# Mutating a minibinder against an adenine methylase

The target is an adenine methylase from Gammaproteobacteria.

Target sequence: MNKQYNIIYADPPWSFNSKNTGGSMKSGAAAKYDTMTLEQMKALDVPAICAPDCVLVMWYVSSQPQEALDLVKAWGFTIKNMNAFIWQKLTTNLMPHFGMGYWTRAGAECALIAVRGKPKAANRAIRQVRAEMLGQHSEKPSIYRDEIVNLCGDVPRLEMFARTAAAGWDVWGNEIESSLDINQVKTA

Starting binder: MTEEELLARLYARLRRRGFDEDEFDEFAQQNQDEARLRVADMNLSPLEKYEAYLDILEREFREYQRRR

Structure prediction before any mutation:
Amino acid sequence: MNKQYNIIYADPPWSFNSKNTGGSMKSGAAAKYDTMTLEQMKALDVPAICAPDCVLVMWYVSSQPQEALDLVKAWGFTIKNMNAFIWQKLTTNLMPHFGMGYWTRAGAECALIAVRGKPKAANRAIRQVRAEMLGQHSEKPSIYRDEIVNLCGDVPRLEMFARTAAAGWDVWGNEIESSLDINQVKTA
Amino acid sequence: MTEEELLARLYARLRRRGFDEDEFDEFAQQNQDEARLRVADMNLSPLEKYEAYLDILEREFREYQRRR
């Protein structure tokens, strides 16, 4: 019997080589190992490892909001909050990041909350916006693992597309020794 | 020199070379994290890193346009 999780936390490796985006700087072997297509991600049998009541916390990119919603739906979740967590990016000098974007300077990233069943919040005082420094790699701030546990409770939890291990979290990803296999299903 | 001034100079170069600034913004929003990571370990001041970051995006955008 597969382990069933009450929390799925994901930072999917979104592909930017689609016909409808501005293109990607990644190429060759790095592109092959660093991204997945939306169809490949939809094919992951995430529902098979979800408890009846399950929360999805998923980072997405602001230029691909429909792809994020399509994946949420394909994994059988109902979207509840598109901007449940907002990471205000800080430079090493603790100044707001002045990043490139479409028309406005990009300075934040967001994670959505979606649900299966009727999970309950353990803590309703978690703040939406948190300022955290940019890391030396592309990882999201590690504090969010603690924030999610505070929000949802000390329940079985999986980080998908994980790059590092964290206490209390099972992990799954191409860049780490995974705690489990996630099967792929053939889409109709 | 400020980040805003470096940015203004970038868009002035794009205009002079006949590139569409909105197409650049579409490209840049997809690739700004990769460009940032490429300069993260450089031994440069914060402003010099910002300039290098913009230069990488401009260079890569021009290459992307040539391939289209």

Every structure and binding outcome described here is a computational prediction, not a measurement.

## Step 1: L7W/Y11E/Y50L

Problem: After L7W/Y11E/Y50L, how well does the binder bind?

Solution: Far less well, the prediction says, so the starting binder remains the working design. Its Leu7 lies against target Phe98, Met100 and Arg105, its Tyr11 touches Met100, and its Tyr50 rests on Phe98 and hydrogen-bonds to that residue's backbone. The variant cannot be placed reliably. Added bulk, a charge beside a nonpolar patch and a missing hydroxyl could each contribute.

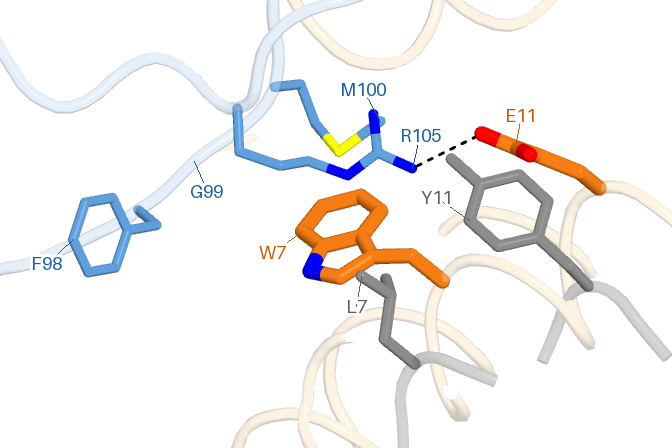
L7W and Y11E near target Phe98, Met100 and Arg105, with old side chains gray, new ones orange and target residues blue. These views use one predicted model apiece and draw its polar contacts as dashes; the description keeps to bonds found in a majority of the models.

## Step 2: D25W

Problem: Is D25W beneficial, detrimental or neutral?

Solution: Detrimental, as modelled, and we drop it. Binder Asp25, on helix 2, hydrogen-bonds to the backbone of target Trp103. Tryptophan keeps contact with target Gly101 and Tyr102 and reaches Ser63, but gives up that bond, while binder Asp22 loses its own bond to Trp103. Extra surface seems a poor substitute for a well-placed carboxylate.

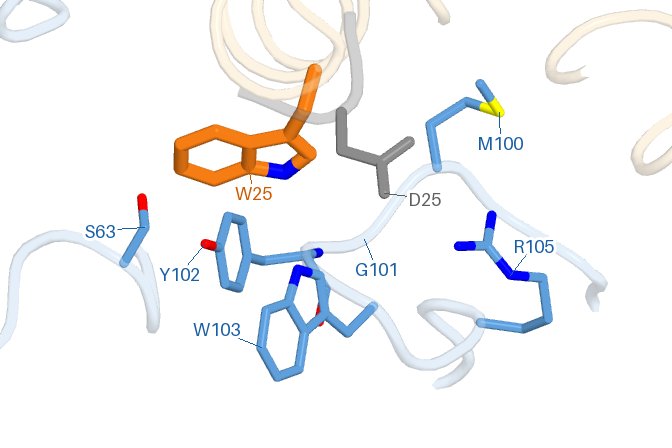
D25W with target Ser63, Gly101, Tyr102 and Trp103.

## Step 3: E3K/A28K/L57Y

Problem: In your view, is E3K/A28K/L57Y a gain or a loss for binding?

Solution: A large predicted loss, so we keep the working design. Binder Glu3 touches target Phe98, while Ala28 and Leu57 flank target Met100. No dependable complex emerges for the variant. Lysine and tyrosine may crowd Met100, although the charge reversal at position 3 cannot be ruled out.

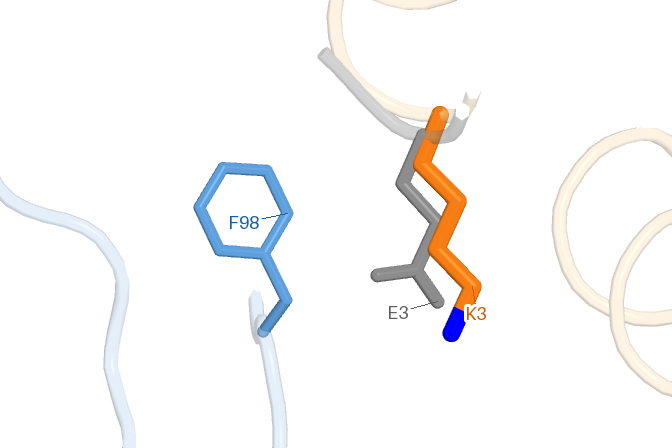
E3K beside target Phe98, with the variant laid onto the earlier design's pose.

## Step 4: L37G

Problem: Would L37G make binding worse or better?

Solution: Neither, by the prediction, and Leu37 stays. This helix 2 leucine meets target His137 and Ser138. Glycine only grazes target Gln136, and binder Asp33 picks up the Ser138 contact. The leucine side chain appears dispensable.

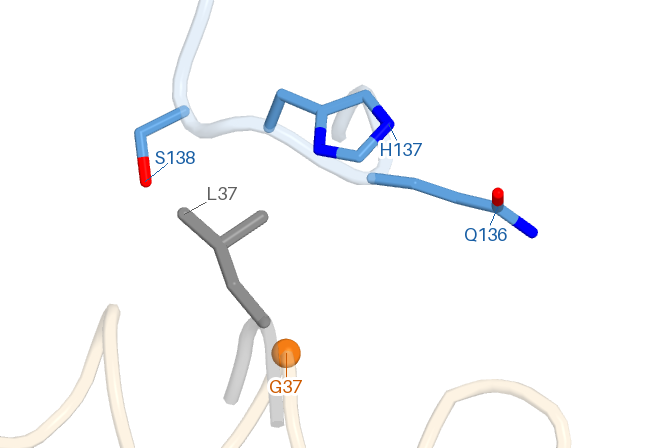
L37G with target Gln136, His137 and Ser138.

## Step 5: F24W/F27W/Q29L

Problem: Will F24W/F27W/Q29L let the binder engage the target more strongly?

Solution: No, it is expected to bind about as strongly, and we leave it aside. Binder Trp24 has less contact with target Met100 than phenylalanine had. Trp27 still lies on target Met25 and adds a hydrogen bond to the Gly23 backbone. Leu29 keeps glutamine's contact with target Gly101 but loses Ser63. With other contacts shifting too, gains and losses may cancel.

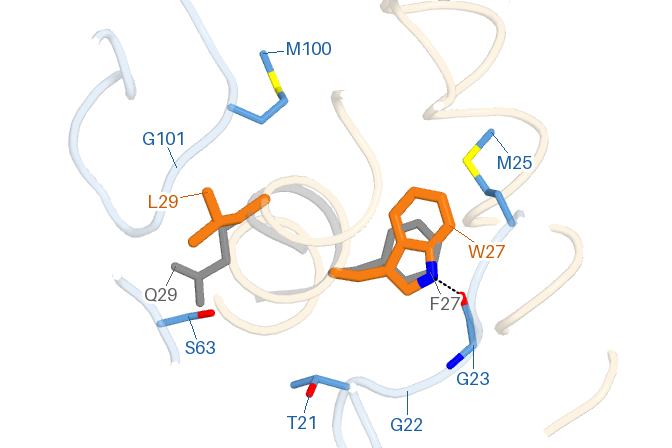
Q29L and F27W with target Gly23, Met25, Ser63 and Gly101.

## Step 6: F24S/N31L/I56H

Problem: How well does the binder bind after F24S/N31L/I56H?

Solution: Much less well in the model, and the set is discarded. Binder Phe24 covers target Met100, Asn31 hydrogen-bonds to the backbone of target Gly23 and Met25, and Ile56 just brushes Met25. The variant's position is uncertain. Serine removes a nonpolar ring and leucine cannot make the amide's bonds, but we cannot separate these effects.

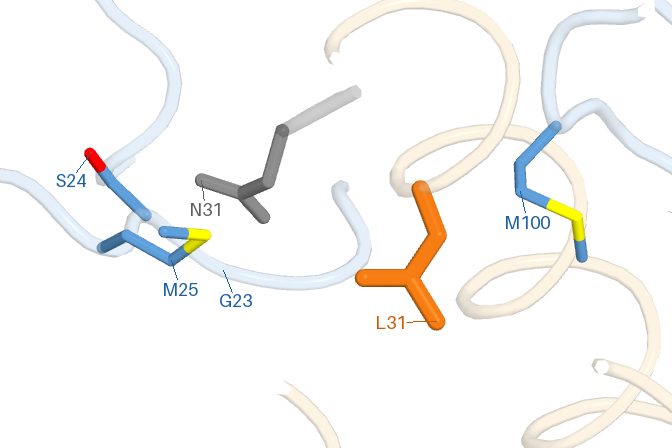
N31L near target Gly23, Ser24 and Met25, with the variant laid onto the earlier design's pose.

## Step 7: A8I/E26R/R36H

Problem: Which label fits A8I/E26R/R36H: beneficial, detrimental or neutral?

Solution: Detrimental, according to the prediction, so nothing carries forward. Binder position 8 makes no lasting target contact either way. Arg26 trades glutamate's contact with target Tyr102 for a bond to the Asn20 backbone. His36 bonds to target His97, abandoning arginine's hold on Leu134 and the Gly135 backbone. The new bonds apparently fail to repay what is lost.

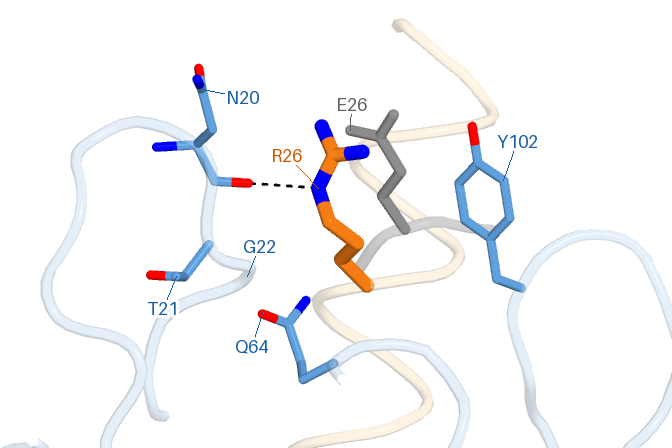
E26R with target Asn20 and Tyr102.

## Step 8: Q30I/Q32D/R36Y

Problem: Do you see a gain or a loss in Q30I/Q32D/R36Y?

Solution: A predicted gain, and this becomes the working design. All three mutations sit on binder helix 2. Ile30 gives up glutamine's bond to target Ser63 but lies against Phe16 and Gly23. Where Gln32 simply touched target Met100, Asp32 hydrogen-bonds to its backbone and to His97. Tyr36 loses the Gly135 bond but spreads across target Thr91, His97 and Leu134, bonding to the side chain and backbone of Thr92. A ring tipped with a hydroxyl plausibly suits that mixed surface, though the credit belongs to the set.

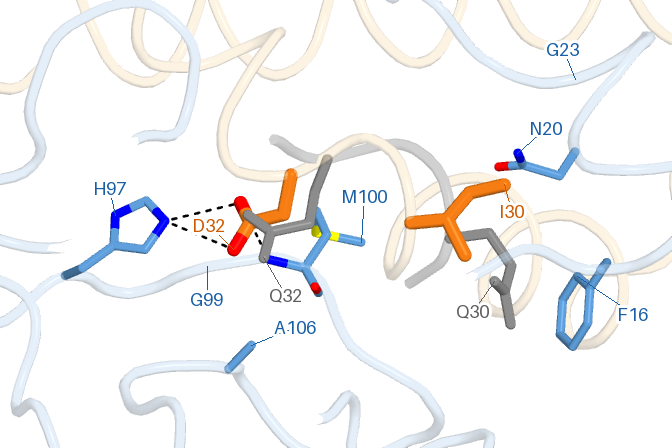
Q32D and Q30I with target Phe16, Gly23, His97 and Met100.

## Step 9: Y11L/D25Q/D32F

Problem: Suppose we make Y11L/D25Q/D32F; is binding worse or better?

Solution: Far worse, as computed, and we discard it. Binder Tyr11 touches target Met100, Asp25 bonds to the Trp103 backbone, and Asp32 bonds to His97 and the Met100 backbone. The variant has no trustworthy placement. Removing both carboxylates is a likely cause, particularly as phenylalanine cannot replace those hydrogen bonds.

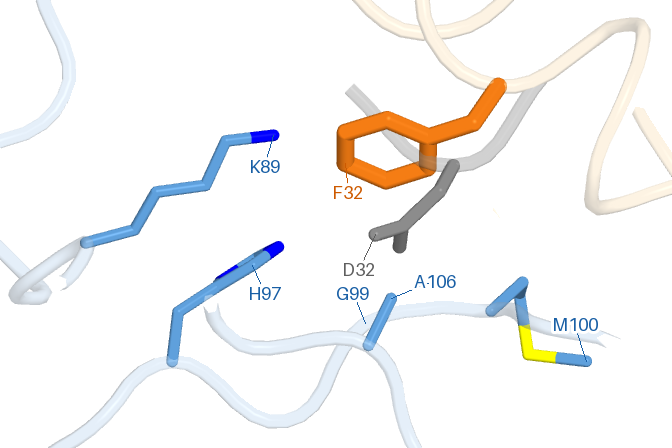
D32F with target Lys89, His97 and Met100.

## Step 10: Y64L

Problem: Does Y64L let the binder hold the target more strongly?

Solution: No, predicted binding is about the same, and Tyr64 stays. This helix 3 residue lies over target Gly22 and Gly23, whereas leucine reaches only Gly22. The ring seems optional here.

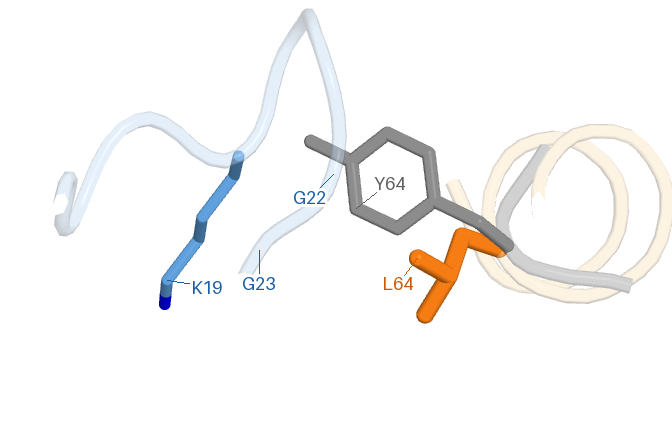
Y64L with target Gly22 and Gly23.

## Step 11: L54D

Problem: After L54D, how well does the binder bind?

Solution: Probably about as well as before, so the working design stands. Binder Leu54, on helix 3, touches target Met100. Aspartate hardly reaches it, and binder Tyr50 gains a bond to target His97. Tolerance of a charge suggests that position 54 is peripheral to the Met100 patch.

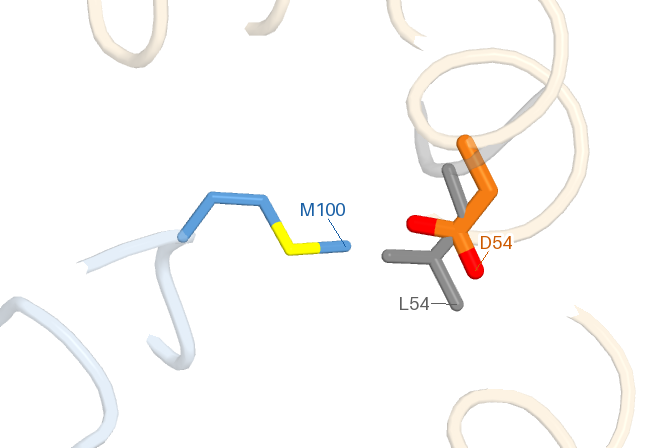
L54D beside target Met100.

## Step 12: D25H

Problem: Would you call D25H beneficial, detrimental or neutral?

Solution: Strongly detrimental in the prediction, and Asp25 stays. Histidine touches target Tyr102 and Trp103 but lacks aspartate's bond to the Trp103 backbone. Binder Asp22 also switches its bond from Trp103 to Tyr102. Tryptophan caused the same changes in bonding, which suggests this site needs a compact hydrogen-bond acceptor.

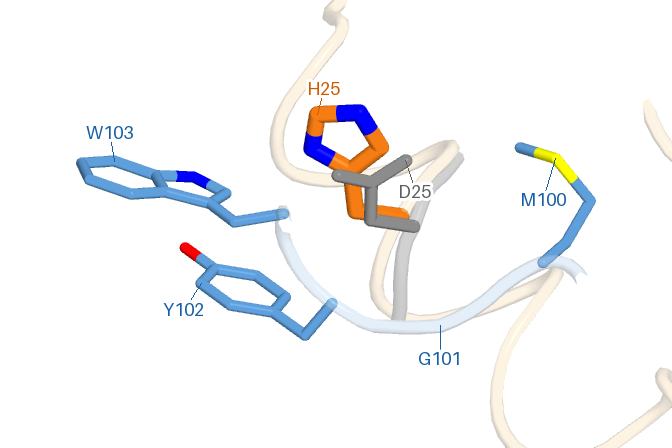
D25H with target Gly101, Tyr102 and Trp103.

## Step 13: F27L

Problem: Is F27L a gain or a loss?

Solution: A large loss, as modelled, so we keep Phe27. Its ring lies against target Gly23 and Met25, and with leucine the binder finds no convincing position. Since tryptophan was tolerated in step 5, alongside other mutations, this loop seems to need a broad aromatic face.

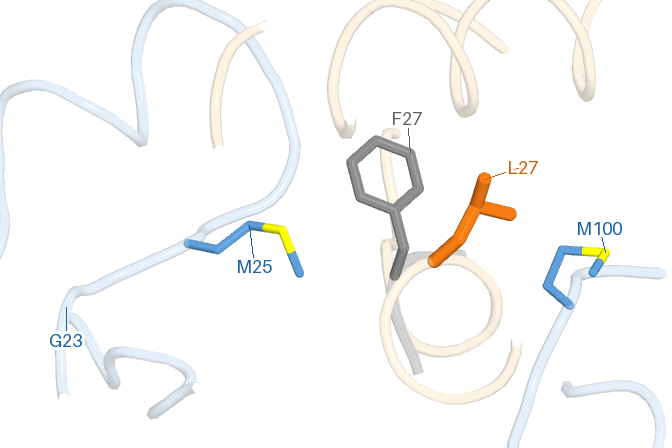
F27L with target Gly23, Met25 and Met100.

## Step 14: L7D/E34M/D41N

Problem: Would L7D/E34M/D41N leave the binder worse or better at binding?

Solution: Much worse, by the prediction, and the set is dropped. Binder Asp7 forms a salt bridge with target Arg105 but loses leucine's contacts with Phe98 and Met100, and binder Glu3 and Glu4 also leave Phe98. Met34 gives up glutamate's contact with target Met25 and only skims Ser138. Position 41, previously clear of the target, now grazes Gln136. The salt bridge probably cannot offset the lost packing.

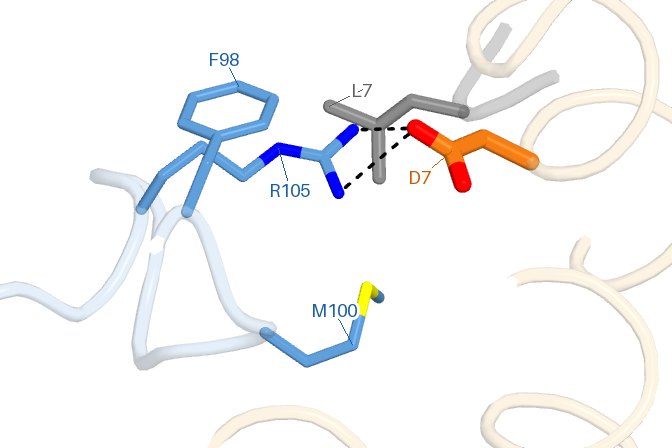
L7D with target Phe98, Met100 and Arg105.

## Step 15: D33N

Problem: Will D33N make the binder engage more strongly?

Solution: Yes, more strongly in the model, and it joins the working design. Binder Asp33 forms a salt bridge with target Lys89 but also sits close to negatively charged Glu109. Asparagine hydrogen-bonds to both. Its neutral amide can accept from lysine and donate to glutamate, so it likely removes a repulsion while keeping both neighbours engaged.

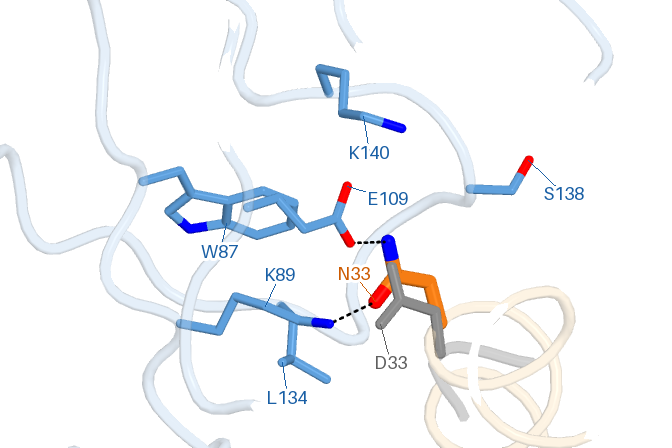
D33N with target Lys89 and Glu109.

## Step 16: E3L/L7I/Q29L

Problem: How well does the binder bind with E3L/L7I/Q29L?

Solution: Probably less well, so we pass over it. Binder Leu3 still touches target Phe98, and Ile7 keeps Phe98 and Met100 but loses Arg105. In the working design, Gln29 now bonds to target Ser62 and Ser63, which leucine cannot do. That may matter, but Q29L was part of a neutral set in step 5, so the blame remains uncertain.

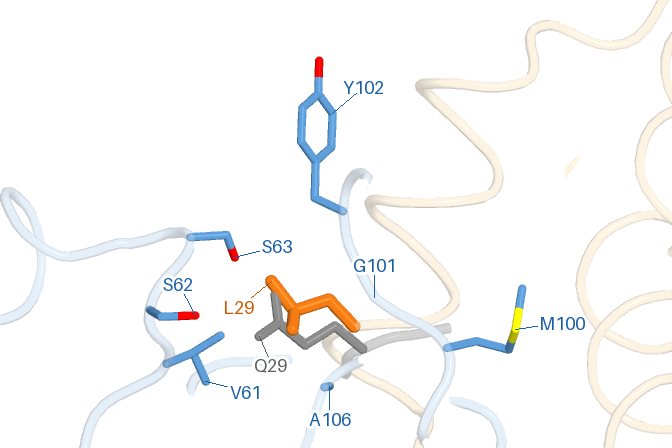
Q29L with target Val61, Ser62, Ser63 and Gly101.

## Step 17: E4M/E26D/Y36F

Problem: Is E4M/E26D/Y36F best labelled beneficial, detrimental or neutral?

Solution: It is predicted to be highly detrimental, and we set it aside. Binder Met4 keeps glutamate's contact with target Phe98. The shorter Asp26 retains target Tyr102 but loses Phe16. Phe36 lies on target His97 and Leu134 but, without a hydroxyl, cannot bond to Thr92. That loss is a plausible cause, though it is not tested alone.

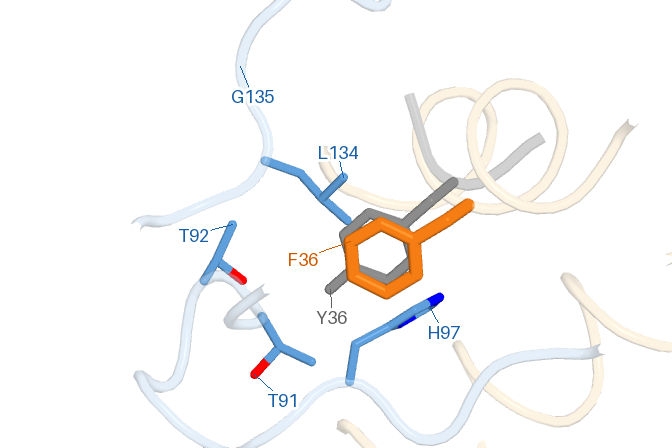
Y36F with target Thr91, Thr92, His97 and Leu134.

## Step 18: L7R/Y11L/Y64F

Problem: Does L7R/Y11L/Y64F strike you as a gain or a loss?

Solution: A large computed loss, leaving the working design unchanged. Binder Arg7 loses target Phe98 and brings a positive charge beside Arg105. Leu11 forfeits the bond that Tyr11 now makes to Arg105, and Phe64 moves from target Phe16 and Gly23 to Met25. Since position 64 tolerated leucine, the helix 1 mutations are the likelier cause.

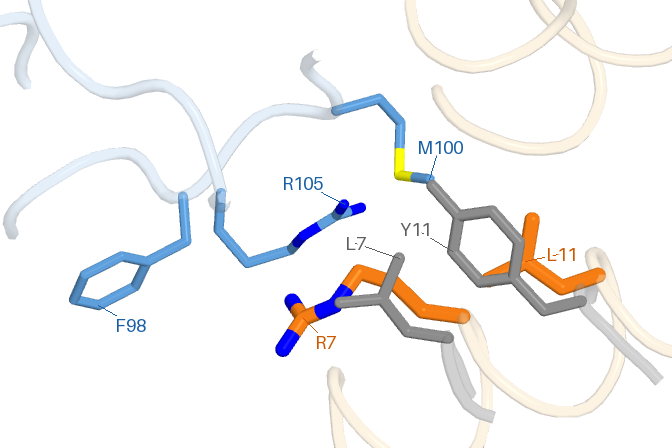
L7R and Y11L with target Phe98, Met100 and Arg105.

## What this target wants from a binder

The best design carries Q30I/Q32D/D33N/R36Y, from steps 8 and 15. It is predicted to bind far better than the starting binder, with a confidently modelled interface.

Final sequence: MTEEELLARLYARLRRRGFDEDEFDEFAQINDNEAYLRVADMNLSPLEKYEAYLDILEREFREYQRRR

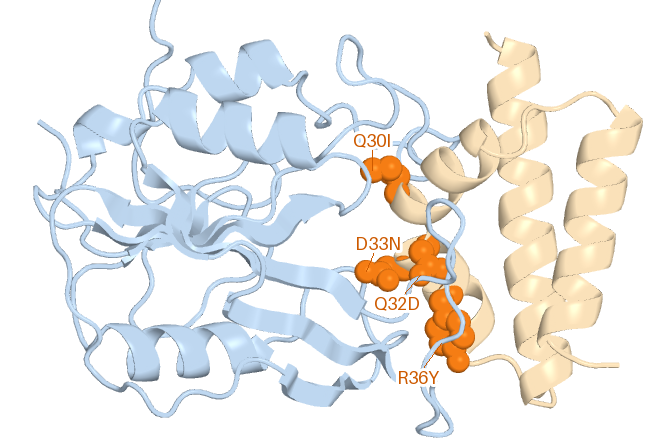
The whole final complex, with the target pale blue, the binder pale orange and the side chains that differ from the start as orange spheres.

Binder helix 2 carries most of the interface. The predictions from single mutations favor aspartate at 25 for the target's Trp103 backbone, an aromatic ring at 27 for the Gly23 loop, and a neutral amide at 33 between Lys89 and Glu109.

With less certainty, because these positions changed in groups, they favor isoleucine at 30, aspartate at 32 beside target His97 and Lys89, and tyrosine at 36 reaching Thr92. They also support keeping binder Asn31 against the target backbone, and Leu7, Phe24, Ala28 and Tyr50 around target Phe98 and Met100. Positions 37, 54 and 64 look more forgiving.

The predictions argue against rings at binder position 25, leucine at 27, a negative charge at 33 and probably either charge at 7. Overall, they favor nonpolar cover for the target's Phe98 and Met100, with polar groups matched closely to the loops around them.